# Mutating a nanobody at its interface with HmoA

The target was the heme-degrading monooxygenase HmoA from Paracoccaceae: MYLTINRFRIKPGQEDTFEAIWTGRDSQLPKIKGFASFHLMRGESTAAHTIYLSHTMWHSREDFEAWTKSEAFRASHRGAGAHGDIYLGPPVLETYASVQTITA

The starting binder was a 123-residue nanobody: QLQLVETGGGLVKPGGSLRLSCVVSGFTSNIFFMAWVRQAPGKELEWVSTINLNSGFPYYEDSVRGRFTISTDNAKNTLYLQMSSLKPEDTAVYYCARVDILIGDDRVYYFPWGQGTQVTVSS

Computed backbone of the complex, before any changes:
């Protein structure tokens, strides 16, 4: 399993705006080869920020890397936006390979 | 803190060439993609090209494919855009930017940006 996380620092008061952007989209994730699961996660709000994670599981690192070379990934650049007003800094992409998996 | 400085713009005739440079400072190991974007007067920001910093794999908007080449020099922390066969339609301010891929979104985001460098293609 391979985990990719986007970590967002959201300005206080911008939580509903951020969530509306994400929850309003028509996700194509289930159609991507090697996609396993997605969770948009909200942390506790502080006076300084609210942290969000997009938590995406892939069956393998190779599946994630193949997606980055796809026409769908290239085409996503045409619809690009700027999100400077709601963010306290750039989102951070983090990646992890599983070393243990336990399921219910 | 990530800082981006673009240089290499100027005035060229149609059919000419320029090489743009972007010096990256404050770079972290978690930046996977960098891009060139441009904005002509009165128009929206337009994507030009992206590069995967780890693999060197390049991506191009259709209108520049075959004319522009994106590359990096990791020893100098520098991103390049080699432009050839320039057209009046390429006139714009060119910015380099970090590309944030938001997995699960069908679009990417550019943040932060440099100050830009002007490219003017005119007779």
């Amino acid at each position: 399993m391979y985990l990719t996380i986007n970590r967002f620092r959201i300005k206080p008061g911008q939580e509903d705006t951020f969530e509306a952007i994400w929850t309003g989209r028509d996700s194509q994730l289930p159609k991507i080869k090697g996609f396993a699961s997605f969770h948009l996660m909200r942390g506790e709000s502080t006076a300084a920020h609210t942290i969000y994670l997009s938590h995406t599981m892939w069956h393998s690192r190779e599946d994630f890397e193949a997606w980055t070379k796809s026409e769908a990934f290239r085409a996503s650049h045409r619809g690009a936006g700027a999100h400077g007003d709601i963010y306290l800094g750039p989102p951070v992409l983090e990646t992890y390979a599983s070393v243990q998996t336990i399921t219910a | 803190q990530l800082q981006l400085v673009e240089t290499g713009g100027g005035l060229v005739k149609p059919g000419g060439s320029l090489r743009l440079s972007c010096v990256v400072s404050g770079f972290t190991s978690n930046i996977f993609f960098m891009a060139w974007v441009r904005q002509a007067p009165g128009k929206e920001l337009e994507w030009v090209s992206t590069i995967n910093l780890n693999s060197g794999f390049p991506y191009y908007e259709d209108s520049v494919r075959g004319r522009f080449t994106i590359s990096t020099d990791n020893a100098k922390n520098t991103l390049y855009l080699q432009m050839s066969s320039l057209k009046p339609e390429d006139t714009a301010v060119y910015y380099c930017a970090r590309v944030d891929i938001l997995i699960g979104d069908d679009r990417v985001y550019y943040f932060p940006w440099g100050q830009g460098t002007q490219v003017t293609v005119s007779s």

Nothing was measured in a laboratory: every structure and outcome came from computational prediction. Residues are numbered sequentially along each chain, without an antibody numbering scheme.

The site combined target strands bearing T4, N6, F8 and T56, helical residues including W67, K69 and F73, and loops around R25, G81 and P91. The binder's CDR3 reached across these elements, while CDR2 and the framework met the target between T68 and R78. Each trial was compared with the incumbent, the best design up to that point.

## 1. V108W

In CDR3, V108 rested against target S76 and H77 and made backbone hydrogen bonds with S76 and G81. The V108W variant was predicted to bind far worse and was rejected. The complex could not be modelled reliably, so any difficulty in accommodating the larger side chain remained conjecture.

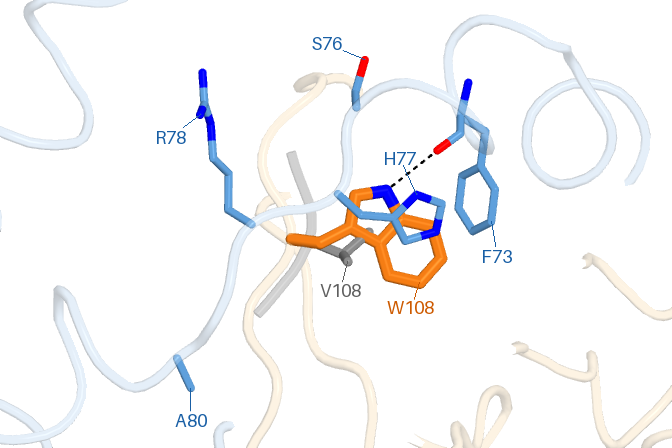
V108W is shown with the old side chain in gray, the new one in orange, and target residues including F73, S76 and H77 in blue. Dashes in these pictures mark polar contacts in a single prediction; the description keeps to bonds found in a majority of the models.

## 2. R107E

Binder R107 lay against target G79. In the model, R107E appeared to leave the nanobody far worse at binding, and the starting design stayed. No dependable placement emerged, so contacts could not explain the cost of this charge reversal.

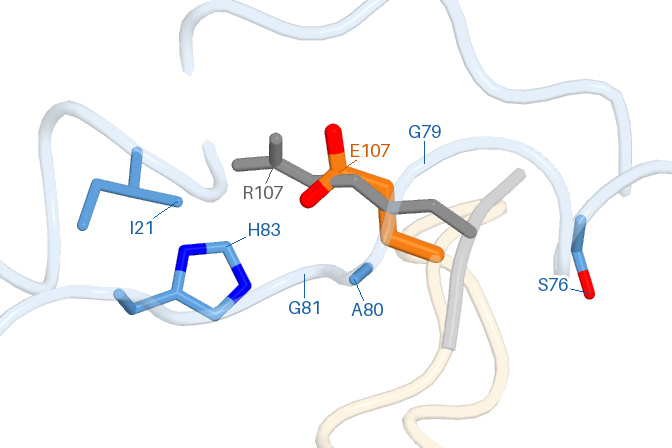
R107E is shown near target S76, G79 and H83.

## 3. D100S

Binder D100 only grazed target P90 and P91. Predicted binding improved with D100S, which became the incumbent. The serine settled against P91 and hydrogen-bonded to its backbone, although binder Y110 lost a backbone bond to target G81. A small, neutral hydroxyl probably suited this proline-rich surface better than a carboxylate, which is costly to remove from water.

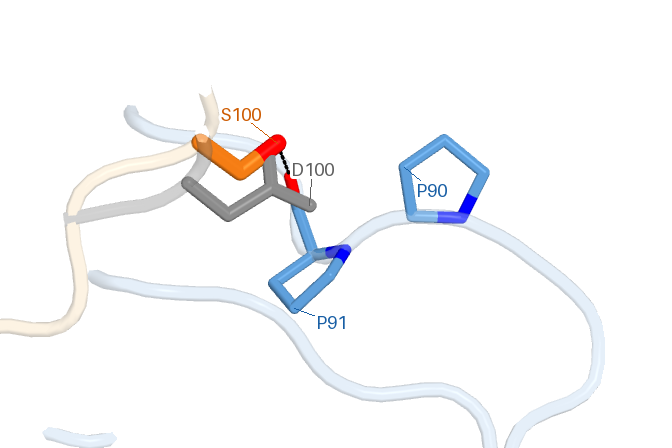
D100S is shown beside target P90 and P91.

## 4. Y59W/I103N/Y109W

Binder Y59 touched target T68, F73 and R74; I103 touched T4, N6, T56 and W67; and Y109 touched H83, P90 and P91. Introducing Y59W/I103N/Y109W lowered predicted binding sharply, and the set was discarded. With no trustworthy structure and three simultaneous mutations, the loss could not be assigned to one position.

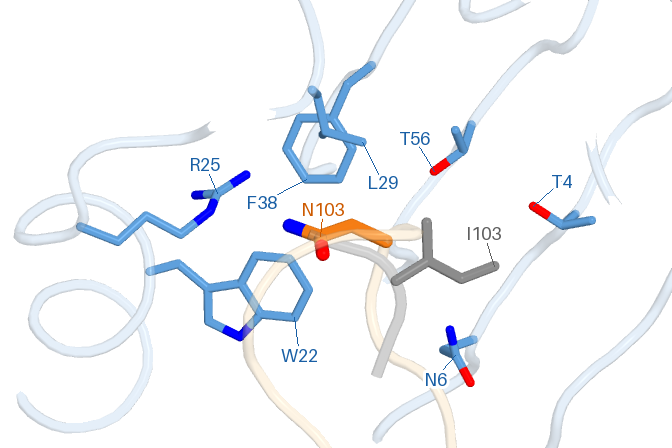
I103N is shown among target T4, N6, W22 and T56.

## 5. D105L

Binder D105 made only glancing contact with target R25. D105L was predicted to enhance affinity and joined D100S in the incumbent. The leucine packed against target I21 and W22, suggesting that it covered a hydrophobic patch that the charged aspartate had left unused.

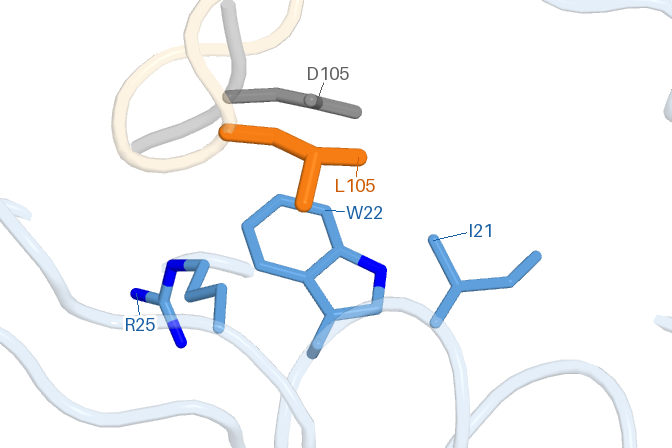
D105L is shown with target I21, W22 and R25.

## 6. G104K/D106T/R107H

The backbone of binder G104 hydrogen-bonded to target R25, D106 brushed Q28 and S76, and R107 met G79. For G104K/D106T/R107H, the modelled interface was far weaker, and the incumbent stood.

K104 reached target L29 and F38 and bonded to the backbones of W22 and G24, while T106 and H107 made little or no contact. Binder I103 lost its contact with target T4 and its hydrogen bond to N6. A side chain at 104 may have displaced the loop, though that mutation was not tested alone.

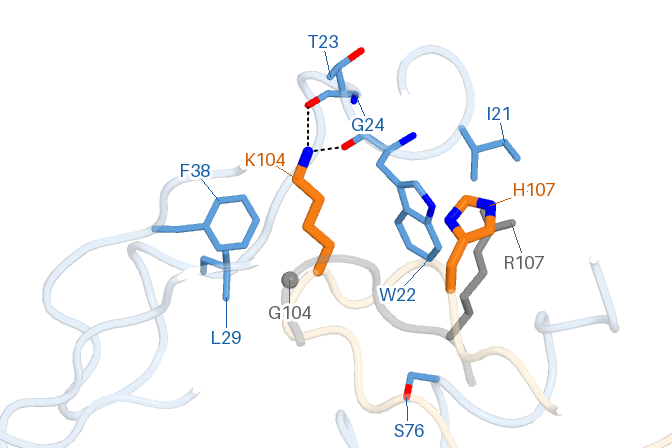
G104K and R107H are shown with target W22, G24, L29, F38 and S76.

## 7. V108W

Binder V108 still lay against target S76 and H77, now in a design carrying D100S/D105L. Here V108W appeared to leave modelled binding about the same, and it was not retained. The tryptophan added contact with target F73, but binder E61 and D62 lost salt bridges to target R78, so gains and losses may have cancelled. The contrast with trial 1 showed how much a mutation's predicted effect could depend on the surrounding sequence.

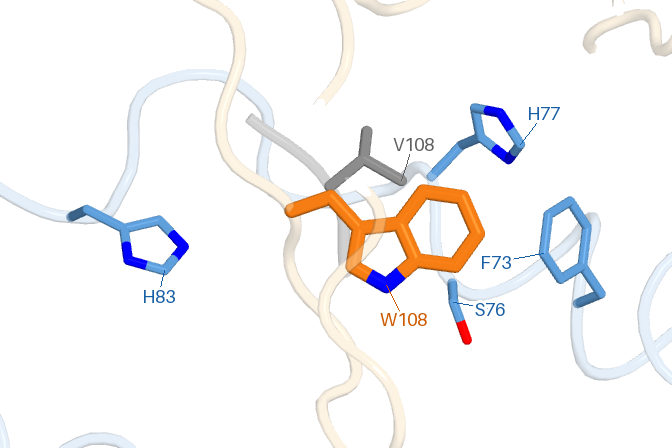
V108W is shown beside target F73, S76, H77 and H83.

## 8. F57S

In CDR2, F57 leaned on target K69. Predicted binding was severely impaired by F57S, so phenylalanine stayed. The serine had no lasting contact, and binder Y59 lost its packing against target R74. The ring had probably covered the hydrocarbon portion of the lysine and helped position the nearby tyrosine.

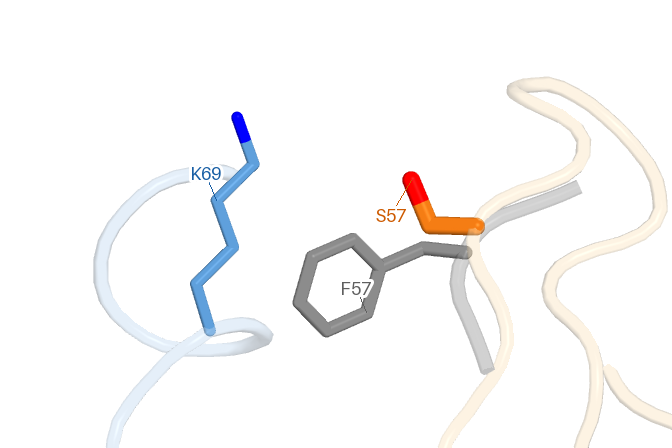
F57S is shown with target K69.

## 9. Y110N

Binder Y110 packed against target A80 and hydrogen-bonded to the backbone of H77. Introducing Y110N greatly lowered computed binding, and it was rejected. The asparagine merely skimmed target A80, G81 and A82, while binder I101 and L102 lost contacts with target L93 and P91, respectively. The short amide seemed unable to replace the ring's broad surface.

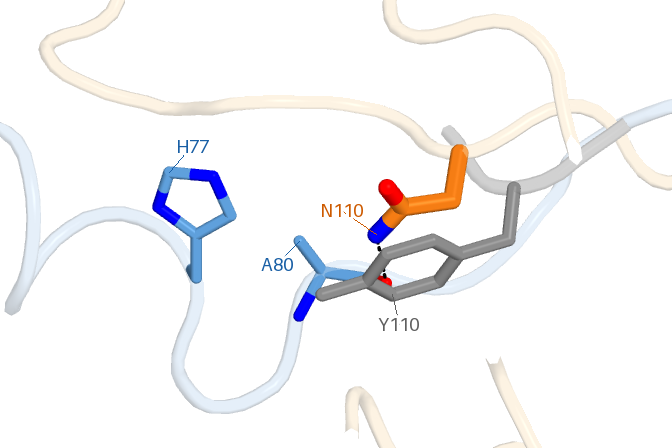
Y110N is shown near target H77 and A80.

## 10. F32Y/T50N/I101H

Binder F32 touched target L93, T50 hydrogen-bonded to H77, and I101 met F73 and L93 while its backbone bonded to N6. F32Y/T50N/I101H was predicted to be strongly affinity-lowering and was dropped. The nanobody's position was too uncertain to reveal new contacts or a cause.

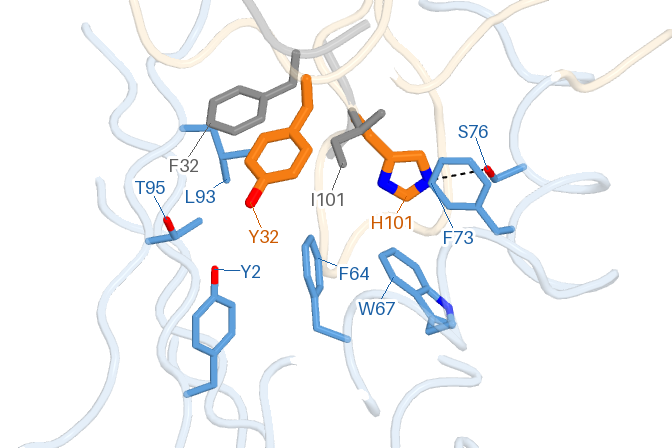
I101H and F32Y are shown with target F64, W67, F73 and L93.

## 11. F57P/L102I/Y110F

Binder F57 contacted target K69, L102 contacted F8 and P91, and Y110 engaged A80 and the H77 backbone. The F57P/L102I/Y110F variant was predicted to bind far worse and was set aside.

All three positions kept their partners, and I102 added target W22, so packing did not explain the loss. Phenylalanine lacked the hydroxyl for the H77 hydrogen bond, and proline may have strained CDR2, but neither effect was isolated.

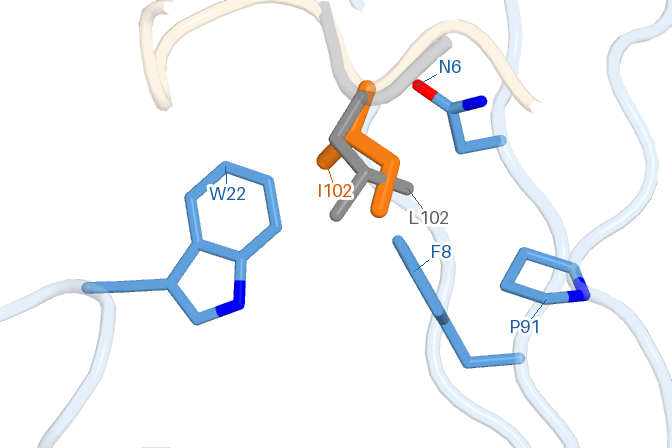
L102I is shown among target N6, F8, W22 and P91.

## 12. F33S/G104Q/D106L

Binder F33 rested on target F73, G104 bonded to R25, and D106 lightly touched Q28 and S76. In the model, F33S/G104Q/D106L left the nanobody much poorer at binding, and the incumbent remained.

S33 lost steady contact, L106 met target Q28, and Q104 spread across W22, S27, L29 and F38. As in trial 6, binder I103 lost target T4 and N6. The repetition suggested that glycine at 104 helped seat its neighbor, although removing the F33 ring could also have contributed.

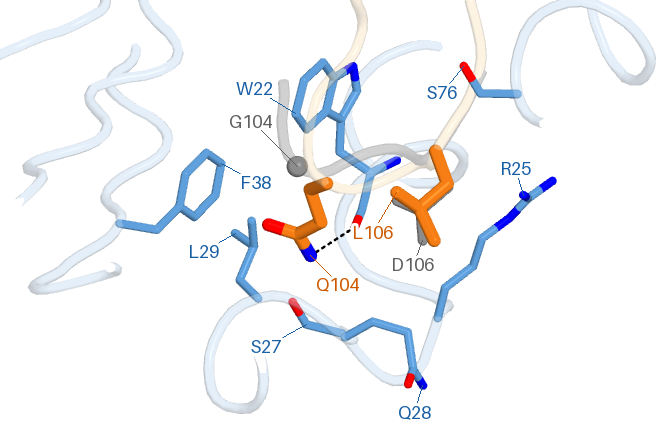
G104Q and D106L are shown with target W22, R25, Q28, L29 and F38.

## 13. F33Y

The ring of binder F33, in CDR1, lay against target F73. Predicted binding was essentially unchanged by F33Y, which was not carried forward. Tyrosine preserved the aromatic contact, and its hydroxyl apparently added little.

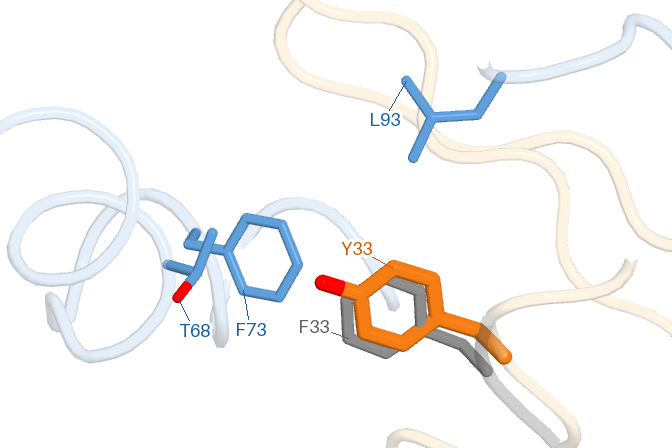
F33Y is shown near target T68, F73 and L93.

## 14. L105G/Y109L/F111A

Binder L105 covered target I21 and W22, Y109 touched G81 and H83 and hydrogen-bonded to Y87, and F111 covered P90. Introducing L105G/Y109L/F111A lowered expected binding, so the incumbent was kept. G105 and A111 made only marginal contacts, while L109 met target Y87 and P91 without the hydrogen bond. Shrinking all three side chains probably sacrificed buried surface.

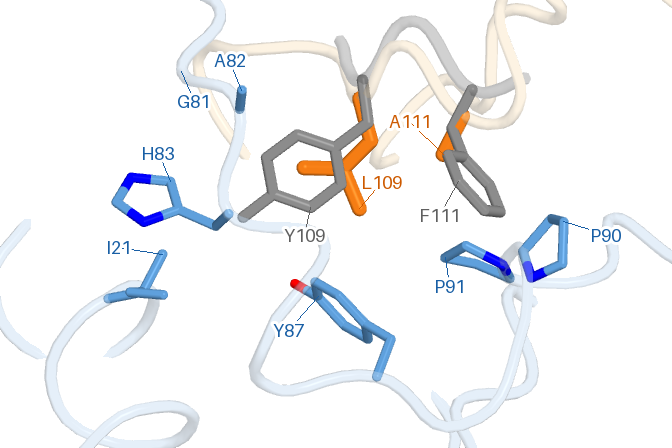
Y109L and F111A are shown with target H83, Y87, P90 and P91.

## 15. I103N

Binder I103 nestled among target T4, T56, F64 and W67, with its backbone bonded to N6. I103N alone was predicted to lower affinity greatly and was rejected. The asparagine lost those interactions and only brushed target W22, L29 and F38. A polar amide was probably a poor match for aromatic rings and threonine methyl groups, a mismatch that could also have contributed in trial 4.

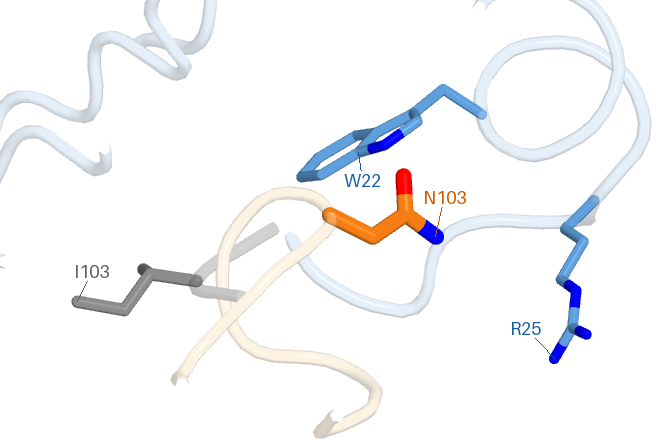
I103N is shown near target W22 and R25, with the old binder superimposed on the new pose.

## 16. S55D/R107E/V108W

Binder S55 had no consistent partner, R107 touched target G79, and V108 touched S76 and H77. For S55D/R107E/V108W, the predicted interface was stronger, and all three mutations entered the incumbent.

D55 formed a salt bridge with target K69, and E107 kept G79 while hydrogen-bonding to H83. W108 lay across target F73, R74, S76 and H77, with a backbone hydrogen bond to S76. These gains apparently outweighed the lost interactions of binder T50 with target H77 and binder E61 with target R78. No single mutation could be credited, and two had fared badly alone in the starting design, again suggesting dependence on context.

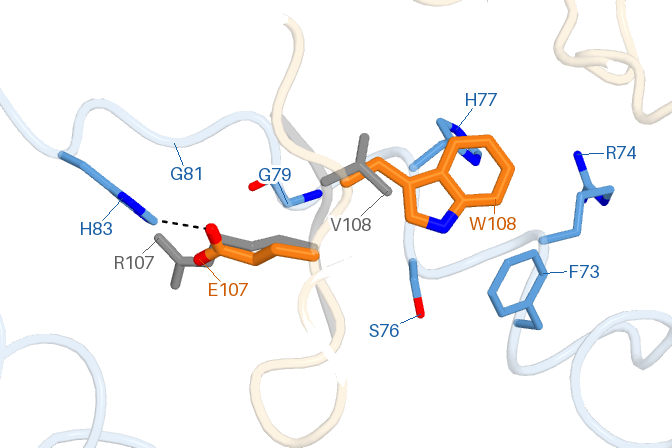
V108W and R107E are shown with target F73, R74, S76, H77, G79 and H83.

## 17. E107T

Binder E107 contacted target G79 and hydrogen-bonded to H83. In the model, E107T appeared to weaken binding, so glutamate stayed. Threonine kept the G79 contact but lacked the hydrogen bond. Its short, branched side chain may have fitted this part of the loop less well.

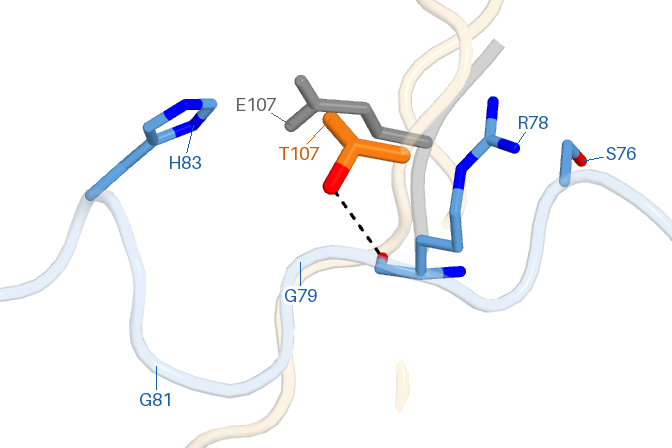
E107T is shown near target G79, G81 and H83.

## 18. N30I/I103F/Y110S

Binder N30 touched target V92, I103 engaged T4, N6, T56 and W67, and Y110 covered A80. Predicted binding was heavily impaired for N30I/I103F/Y110S, which was discarded.

The nanobody shifted on the target. F103 met target L29, W58 and W67 without the N6 bond, I30 grazed V92 and L93, and S110 had no stable contact. Excess bulk at 103 and the missing ring at 110 were both plausible causes.

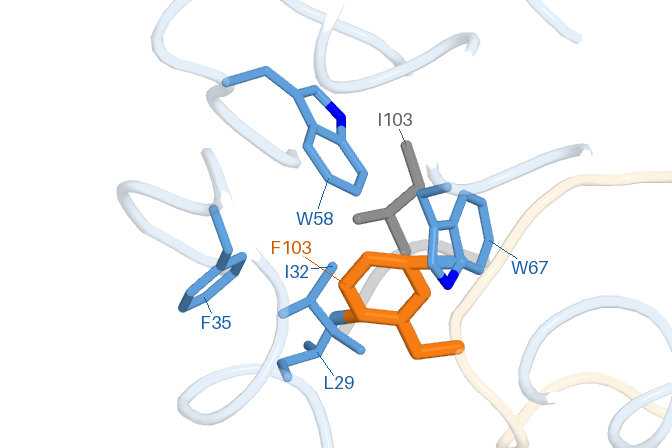
I103F is shown with target L29, W58 and W67, with the old binder superimposed on the new pose.

## 19. E107Q

Binder E107, with its contact to target G79 and hydrogen bond to H83, was changed to glutamine. E107Q was predicted to preserve affinity and did not replace the incumbent. Q107 kept only the G79 contact. Because glutamine and threonine both lacked the charge and the H83 bond, side-chain length or shape seemed the better explanation for the loss in trial 17.

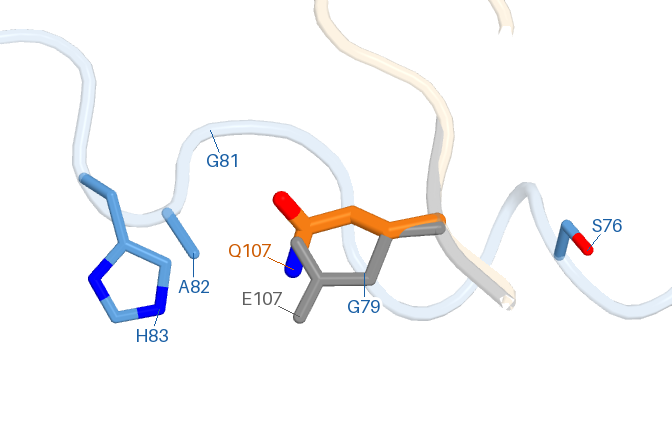
E107Q is shown beside target S76, G79 and H83.

## The best design and what the target favored

The best design came from trial 16: QLQLVETGGGLVKPGGSLRLSCVVSGFTSNIFFMAWVRQAPGKELEWVSTINLNDGFPYYEDSVRGRFTISTDNAKNTLYLQMSSLKPEDTAVYYCARVSILIGLDEWYYFPWGQGTQVTVSS

It carried S55D/D100S/D105L/R107E/V108W, had a confidently modelled interface, and was predicted to bind far better than the starting nanobody.

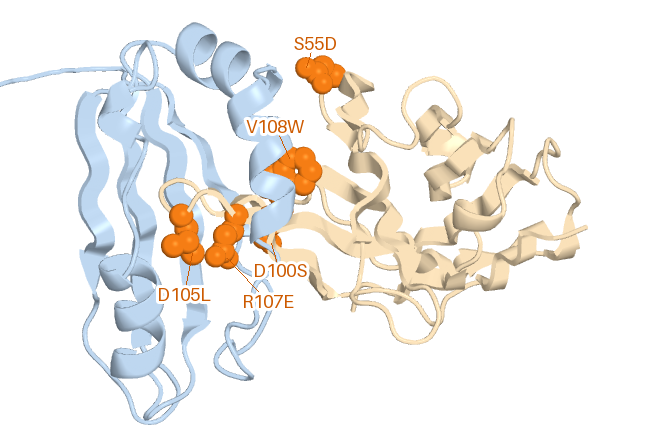
The whole final complex is shown with the target in pale blue, the binder in pale orange, and the side chains that differ from the start as orange spheres.

The predictions favored a hydrophobic CDR3 segment, I101, L102 and I103, seated against the target's strands with backbone hydrogen bonds to target N6. The evidence was clearest for isoleucine at 103. On either side, they favored a small, neutral serine at 100 against target P91 and a leucine at 105 over target I21 and W22. Glycine appeared safest at 104, though it was replaced only in combinations.

Around this core, the predictions favored aromatic binder residues: F57 against target K69, Y110 against A80, and either phenylalanine or tyrosine at 33 against F73. Binder D55, E107 and W108 were favored as a set, within which glutamine served about as well as glutamate at 107.

The changes to avoid, by these predictions, were asparagine at binder position 103, small polar replacements for the rings at 57 and 110, threonine at 107, and trimming 105, 109 and 111 together. Added contacts elsewhere did not compensate in any modelled variant where residue 103 lost its hold on target T4 and N6.